Mutating a nanobody against a carrier domain-containing protein

The target is a carrier domain-containing protein from a Planctomycetota bacterium.

Target sequence, possibly one domain of the protein: MSQAIPDVVYAALAAQLGIPAADLVRRQDDGLDRLGLDSHGLMRVLLDVERALGLPSLDLDDAALESPATLVAGVAAVARGP

Starting nanobody, numbered sequentially along the chain: QVQLQESGGGLVQAGGSLRLSCAASGSTISVLDVGWYRQAPGKQRELVAHSDNGGSTTYADSVKGRFTISRDNAKNTVYLQMNSLKPEDTAVYYCNAARHDGSTIRLPYWGQGTQVTVSS

Modelled complex:
């Protein structure tokens, strides 16, 4: 993996939300739905992150989908493996 | 606990048509955001078509004008009508669904996929 996981996740979120990544970092505890993410945008984010990290899937739970910060943590846990 | 079962795949000649079905159980599709995705060998899974529970639809540029996503609430089934098929449409097609209940984003449920093969 050549990119840091937070950078990958924030770039994917920024692309879907139209919010600069630096602003998303400052708002990392805001709800993803409050930031304007919907189910279509979520799927695009997850597919972009899978592609960027070379993963076949992200085995996340719903708790990972609360905020940018929880999403970063959830992706990092999946990327480390068991 | 939403379960999804795709059907309708098969072998078809270029220029032909297929209709894929995605039968849902465990929830009514009227409360779900639904989509079709595809994965060709050696490629990443990509969006084909998405429909939110409010009826808004989105299509990949490569299929616009050829593919149509639709719902039949009475049959609890989502469809993908595929017209003017091309060999590059060859892939395993997956449907997915996610609950859309207020402000909570949830992981989607996936079907097992159905193979579509378009011969030249």
């Amino acid at each position: 993996m050549s990119q840091a996981i937070p950078d990958v996740v924030y770039a994917a979120l920024a692309a879907q939300l139209g919010i600069p990544a630096a602003d998303l970092v400052r708002r990392q505890d805001d709800g993803l739905d409050r930031l304007g993410l919907d189910s279509h945008g979520l799927m695009r984010v997850l597919l972009d992150v899978e592609r960027a990290l070379g993963l076949p899937s992200l085995d996340l739970d719903d708790a990972a989908l609360e905020s940018p910060a929880t999403l970063v943590a959830g992706v990092a846990a999946v990327a480390r493996g068991p | 606990q939403v379960q999804l079962q795709e059907s309708g795949g098969g072998l078809v000649q270029a220029g032909g048509s297929l209709r894929l079905s995605c039968a849902a159980s465990g929830s009514t599709i009227s409360v779900l955001d639904v989509g079709w995705y595809r994965q060709a060998p050696g490629k990443q899974r990509e969006l084909v078509a998405h429909s939110d529970n409010g009826g808004s639809t989105t299509y990949a540029d490569s299929v616009k004008g050829r593919f149509t996503i639709s719902r039949d609430n009475a049959k609890n089934t989502v469809y993908l009508q595929m017209n003017s098929l091309k060999p590059e449409d060859t892939a395993v097609y997956y449907c997915n669904a996610a609950r859309h209940d207020g402000s909570t984003i949830r992981l989607p449920y996936w079907g097992q996929g159905t193979q579509v093969t378009v011969s030249s």

Every structure and binding outcome here comes from prediction, and none has been measured.

Step 1. Problem: In the binder's CDR3 loop, what follows from S to D at position 103 and I to Y at position 105? Solution: Predicted binding is reduced. Neither design docks reliably, so contacts offer no explanation, and the start remains the best design so far.

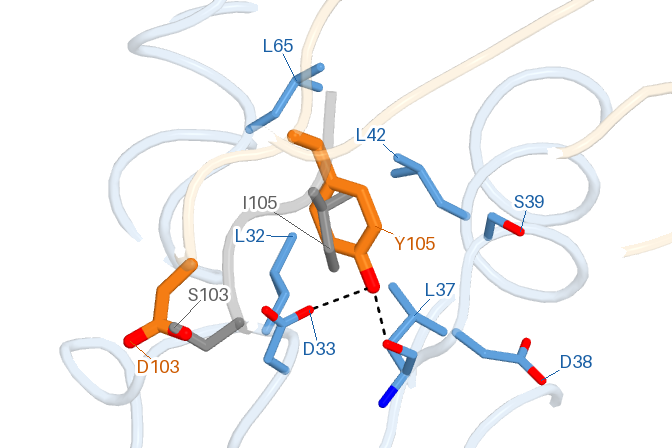
S to D at 103 and I to Y at 105 near target D33, D38 and S39, with old side chains gray, new ones orange and target residues blue. In every panel, a dashed line is a polar contact in that particular model; the text goes by what most predictions agree on, which may be fewer bonds.

Step 2. Problem: How does a charge reversal in CDR3, D to R at position 101, affect the starting design? Solution: It is expected to hurt and is dropped. The binder's placement stays uncertain.

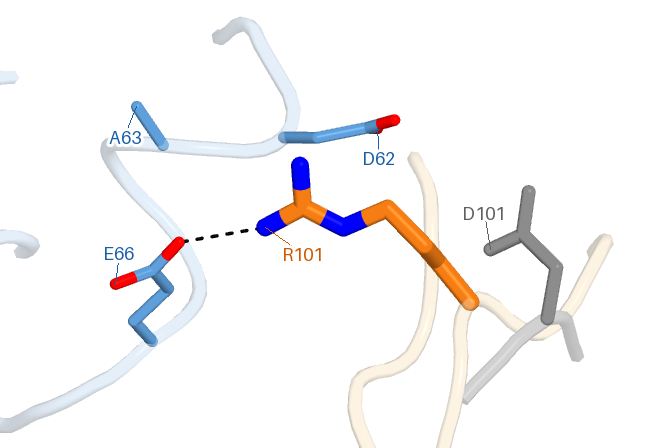
D to R at 101 near target D62 and E66, with the old binder overlaid on the new pose.

Step 3. Problem: What about D to F at position 33 in the binder's CDR1, with L to E at position 107 in CDR3? Solution: Predicted binding is reduced relative to the start. There is no dependable pose to show which mutation matters, and neither is kept.

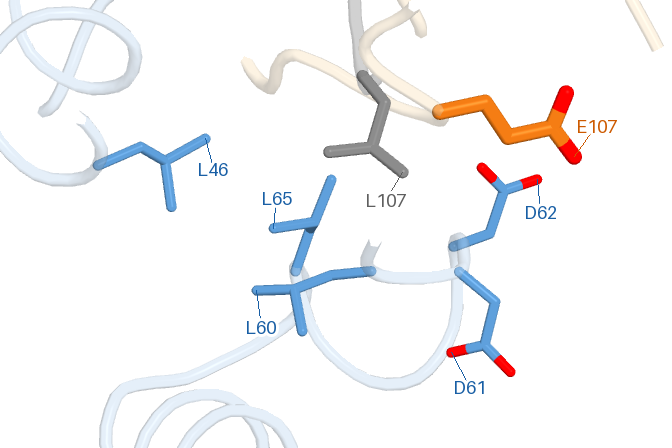
L to E at 107 near target L60, D61, D62 and L65.

Step 4. Problem: How does L to H at position 107 fare alone? Solution: This more polar side chain is expected to hurt. The binder still has no clear site, and the start stands.

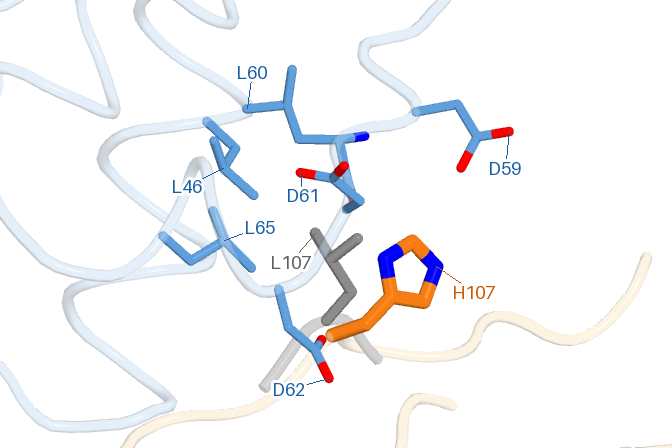
L to H at 107 near target L60, D61, D62 and L65.

Step 5. Problem: CDR3 takes S to Y at position 103 and T to D at position 104. What happens? Solution: The pair reduces predicted binding and is discarded, again without trustworthy contacts to interpret.

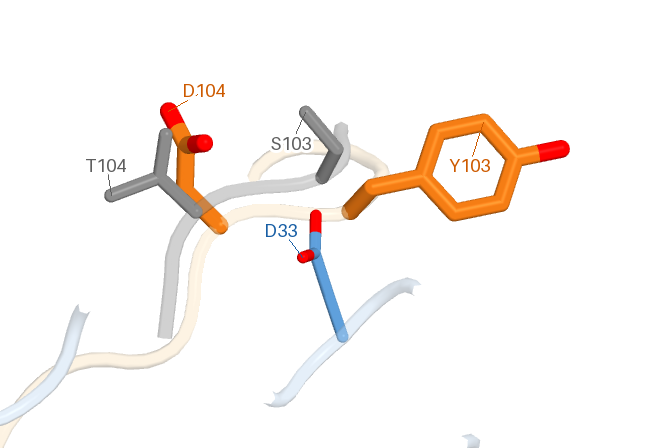
S to Y at 103 and T to D at 104 near target D33.

Step 6. Problem: What does A to I at position 98, near the base of CDR3, do? Solution: The modelled interface improves, making this the best design so far. A credible pose appears, with binder I98 resting against target S39 and M43. The larger hydrophobic side chain probably fills space along this helix that alanine cannot reach.

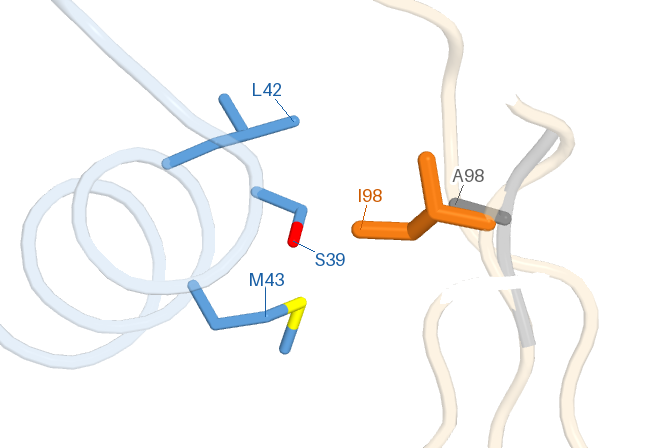
A to I at 98 near target S39, L42 and M43.

Step 7. Problem: With I98 in place, CDR3 takes T to S at position 104 and L to A at position 107. What is the effect? Solution: Predicted binding is improved, and both carry forward. Binder residue 104 only grazes target D33, before and after. A107 gives up leucine's packing against target L60, D62 and L65, but keeps the D61 contact and a backbone hydrogen bond to D62. The backbone may matter most here, though the contacts do not explain the gain.

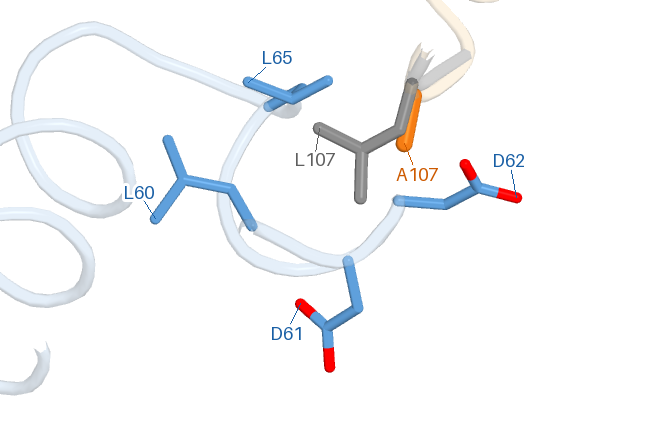
L to A at 107 near target L60, D61, D62 and L65.

Step 8. Problem: What comes of D to R at position 101 together with R to G at position 106? Solution: The modelled interface improves, and both are kept. Binder R106 loses its salt bridge to target D62, but R101 and R99 now form their own, whereas D101 had no stable contact. Binder I105 shifts from target L32, D33 and L65 to D38 and S39. Glycine may let the loop resettle, although the two mutations cannot be credited separately.

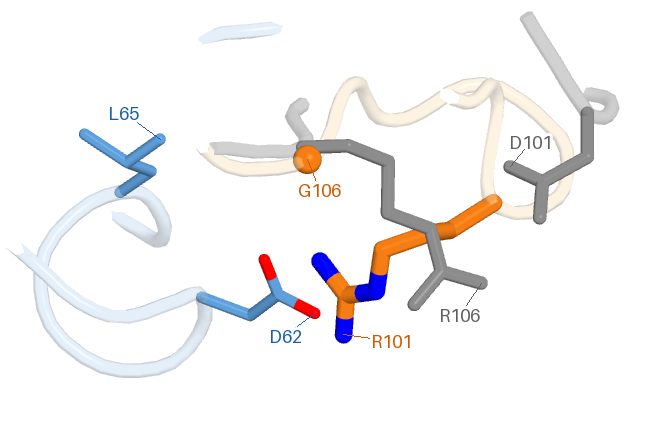
D to R at 101 and R to G at 106 near target D62 and L65.

Step 9. Problem: How does the design respond to T to Y at position 58 in CDR2 and I to Y at position 105? Solution: Predicted binding is essentially unchanged, so neither is adopted. The tyrosines meet the same target residues as their predecessors: H40 for position 58, and D38, S39 and L42 for position 105. Binder R45 loses its contacts with target L47 and E50.

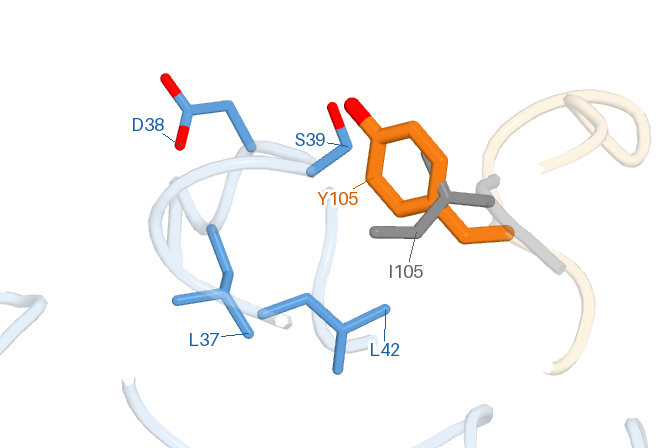
I to Y at 105 near target D38, S39 and L42.

Step 10. Problem: What results from R to Y at position 101 and I to L at position 105? Solution: Together they are expected to help, giving a new best design so far. Binder Y101 still lies against target D62, with a hydrogen bond replacing the salt bridge, and L105 retains target D38, S39 and L42. Binder S103 gains packing against target D33, while R99 loses its bridge to D62 and R45 its contact with L47. Fit may count for more here than charge pairing.

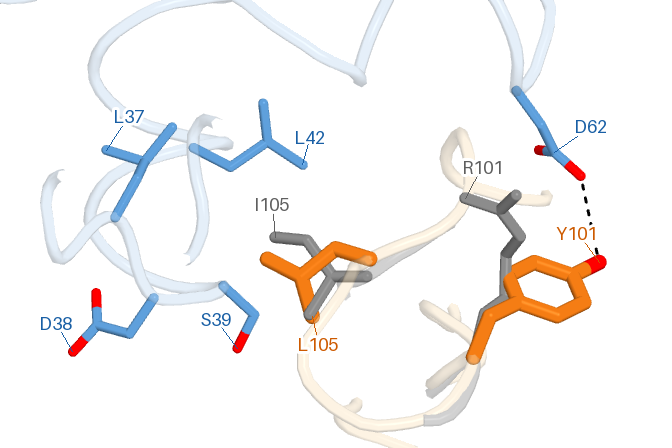
R to Y at 101 and I to L at 105 near target D38, S39, L42 and D62.

Step 11. Problem: What do Y to R at position 101 and S to N at position 103 do? Solution: They leave predicted binding about the same and are not kept. Binder R101 forms salt bridges with target D62 and E66, and R99 with D62, but N103 lacks serine's hydrogen bond to target D33. The gains and losses may cancel.

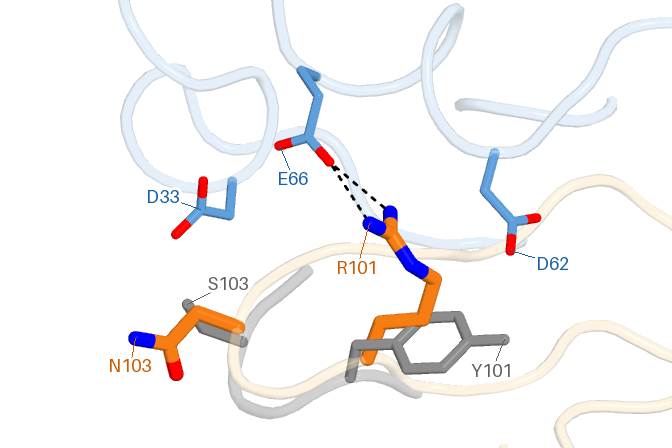
Y to R at 101 and S to N at 103 near target D33, D62 and E66.

Step 12. Problem: Consider I to A at position 98 with S to I at position 103. How does the binder fare? Solution: The modelled interface deteriorates sharply, and both are rejected. No reliable pose remains, where I98 had met target S39 and M43 and S103 had hydrogen-bonded to target D33. This fits the role of I98 in step 6, though position 103 may contribute.

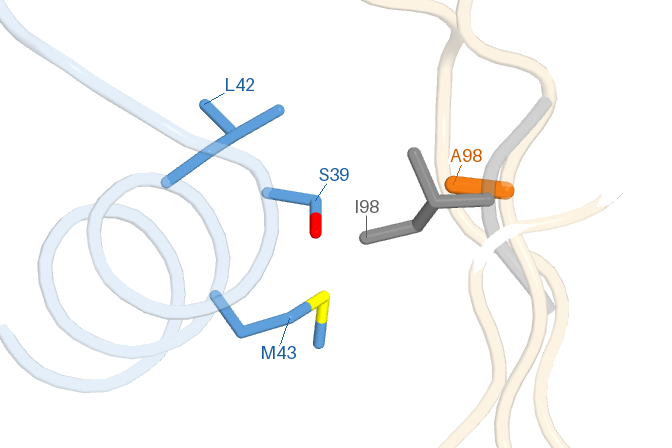
I to A at 98 near target S39, L42 and M43.

Step 13. Problem: What follows from Y to I at position 101 and P to S at position 108, both in CDR3? Solution: Predicted binding is greatly reduced, docking becomes uncertain, and the pair is dropped. Isoleucine cannot supply tyrosine's hydrogen bond to target D62. Serine is more polar and flexible than the proline that sat against target M43 and L46. Either loss could be responsible.

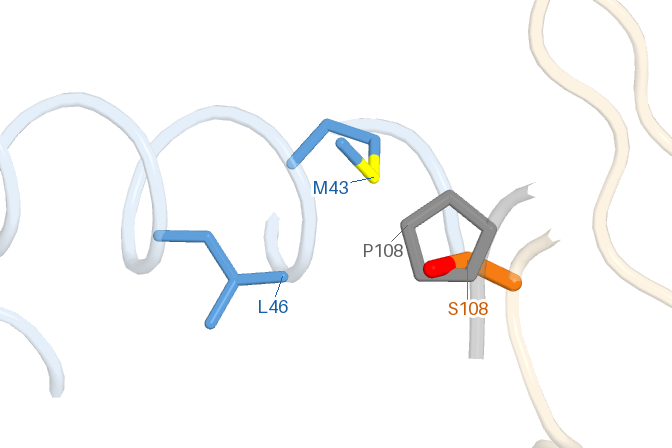
P to S at 108 near target M43 and L46.

Step 14. Problem: What is the effect of N to P at position 96, where CDR3 begins, and L to F at position 105? Solution: The pair is expected to hurt badly and is discarded. Binder P96 presses on target M43, which asparagine only brushed, and F105 adds target D33 and L65, while S103 loses its packing against target D33. The mostly added contacts do not explain the drop; proline might distort the backbone.

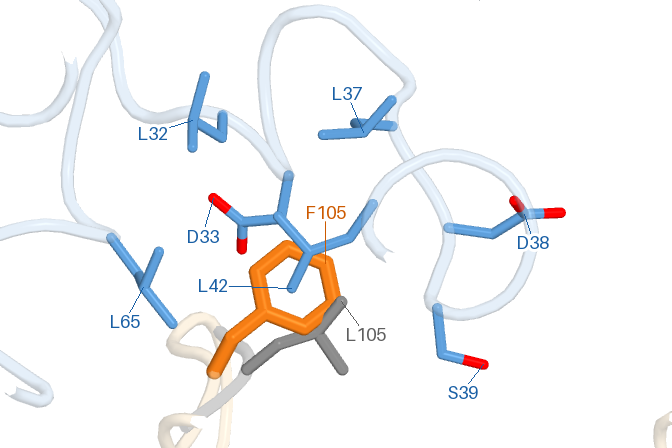
L to F at 105 near target D33, D38, S39, L42 and L65.

Step 15. Problem: What happens with H to D at position 50 in CDR2 and N to L at position 96? Solution: The modelled interface deteriorates severely, so neither stays. Binder D50 gives up histidine's hydrogen bond to target S39 for one to H40 and a salt bridge to R44, while L96 meets target M43. Binder Y37, T58 and I98 lose their packing against target M43, H40 and S39, respectively. This suggests an unfavorable shift on the helix.

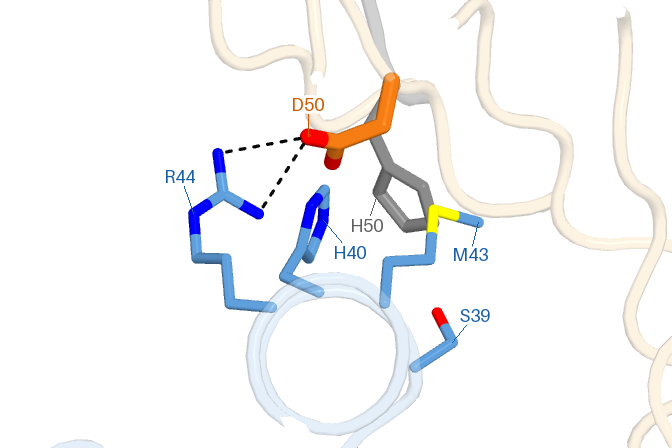
H to D at 50 near target S39, H40, M43 and R44.

Step 16. Problem: How do S to M at position 103 and G to I at position 106 fare? Solution: Predicted binding is much reduced, and both are set aside. Binder M103 loses the hydrogen bond to target D33. I106 settles against target D62, while Y101 leaves that residue and L105 leaves target S39. A branched side chain in place of glycine may reshape the loop, but its effect is not isolated.

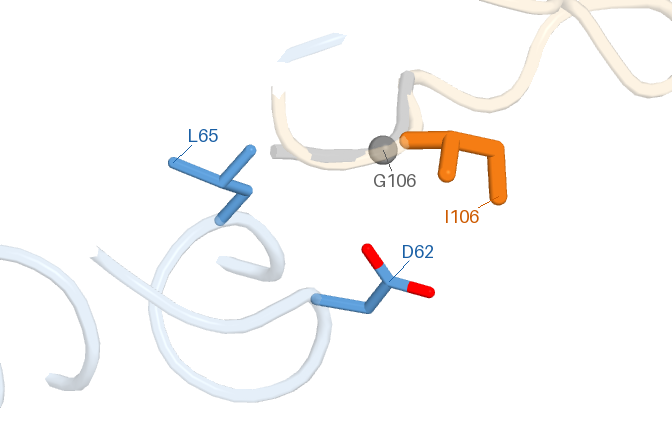
G to I at 106 near target D62 and L65.

Step 17. Problem: What comes of Y to R at position 101 with L to F at position 105? Solution: The combination is expected to hurt and is not kept. Binder R101 and R99 form salt bridges with target D62, and F105 keeps leucine's partners, but S103 loses packing against target D33. That loss also accompanies F105 in step 14, hinting that phenylalanine disturbs the loop, although step 9 tolerates a ring here.

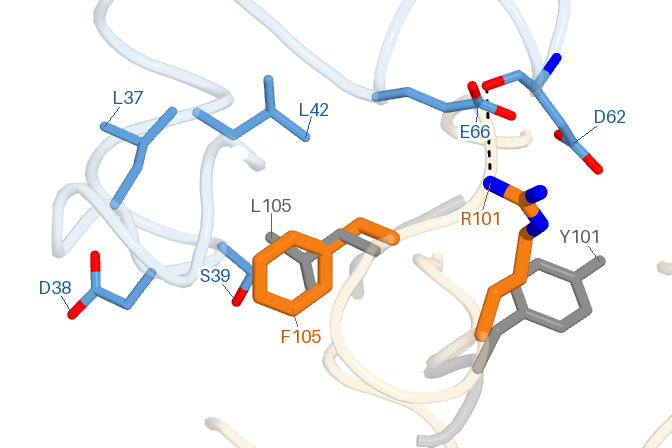
Y to R at 101 and L to F at 105 near target D38, S39, L42 and D62.

The best design overall comes from step 10, with predicted binding far improved over the start. Its new residues are I98, Y101, S104, L105, G106 and A107.

Final sequence: QVQLQESGGGLVQAGGSLRLSCAASGSTISVLDVGWYRQAPGKQRELVAHSDNGGSTTYADSVKGRFTISRDNAKNTVYLQMNSLKPEDTAVYYCNAIRHYGSSLGAPYWGQGTQVTVSS

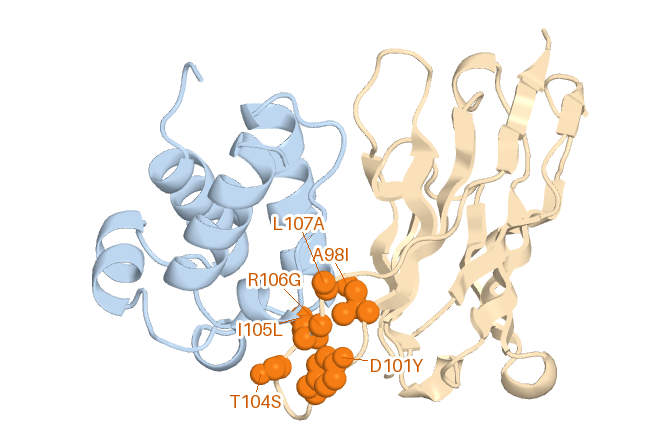
The final complex, with the target pale blue, the binder pale orange and side chains that differ from the start as orange spheres.

The predictions favor hydrophobic cover for the target helix bearing S39, L42, M43, L46 and L47. Binder I98 has the clearest support, joined by L105, P108 and framework Y37 and W110. Polar contacts surround this patch: binder D33 and H50 hydrogen-bond to target S39, binder S103 to target D33, and binder Y101 and the A107 backbone to target D62.

In CDR3, the models prefer aliphatic side chains at 98 and 105, a hydrogen-bond donor at 101, a small polar residue at 103, and little bulk at 106 and 107. They disfavor alanine at 98 and, on the evidence of paired mutations only, aspartate at 50, proline or leucine at 96, isoleucine at 101 or 106, large hydrophobic residues at 103, phenylalanine at 105 and serine at 108. Extra salt bridges or contacts do not by themselves ensure better predicted binding.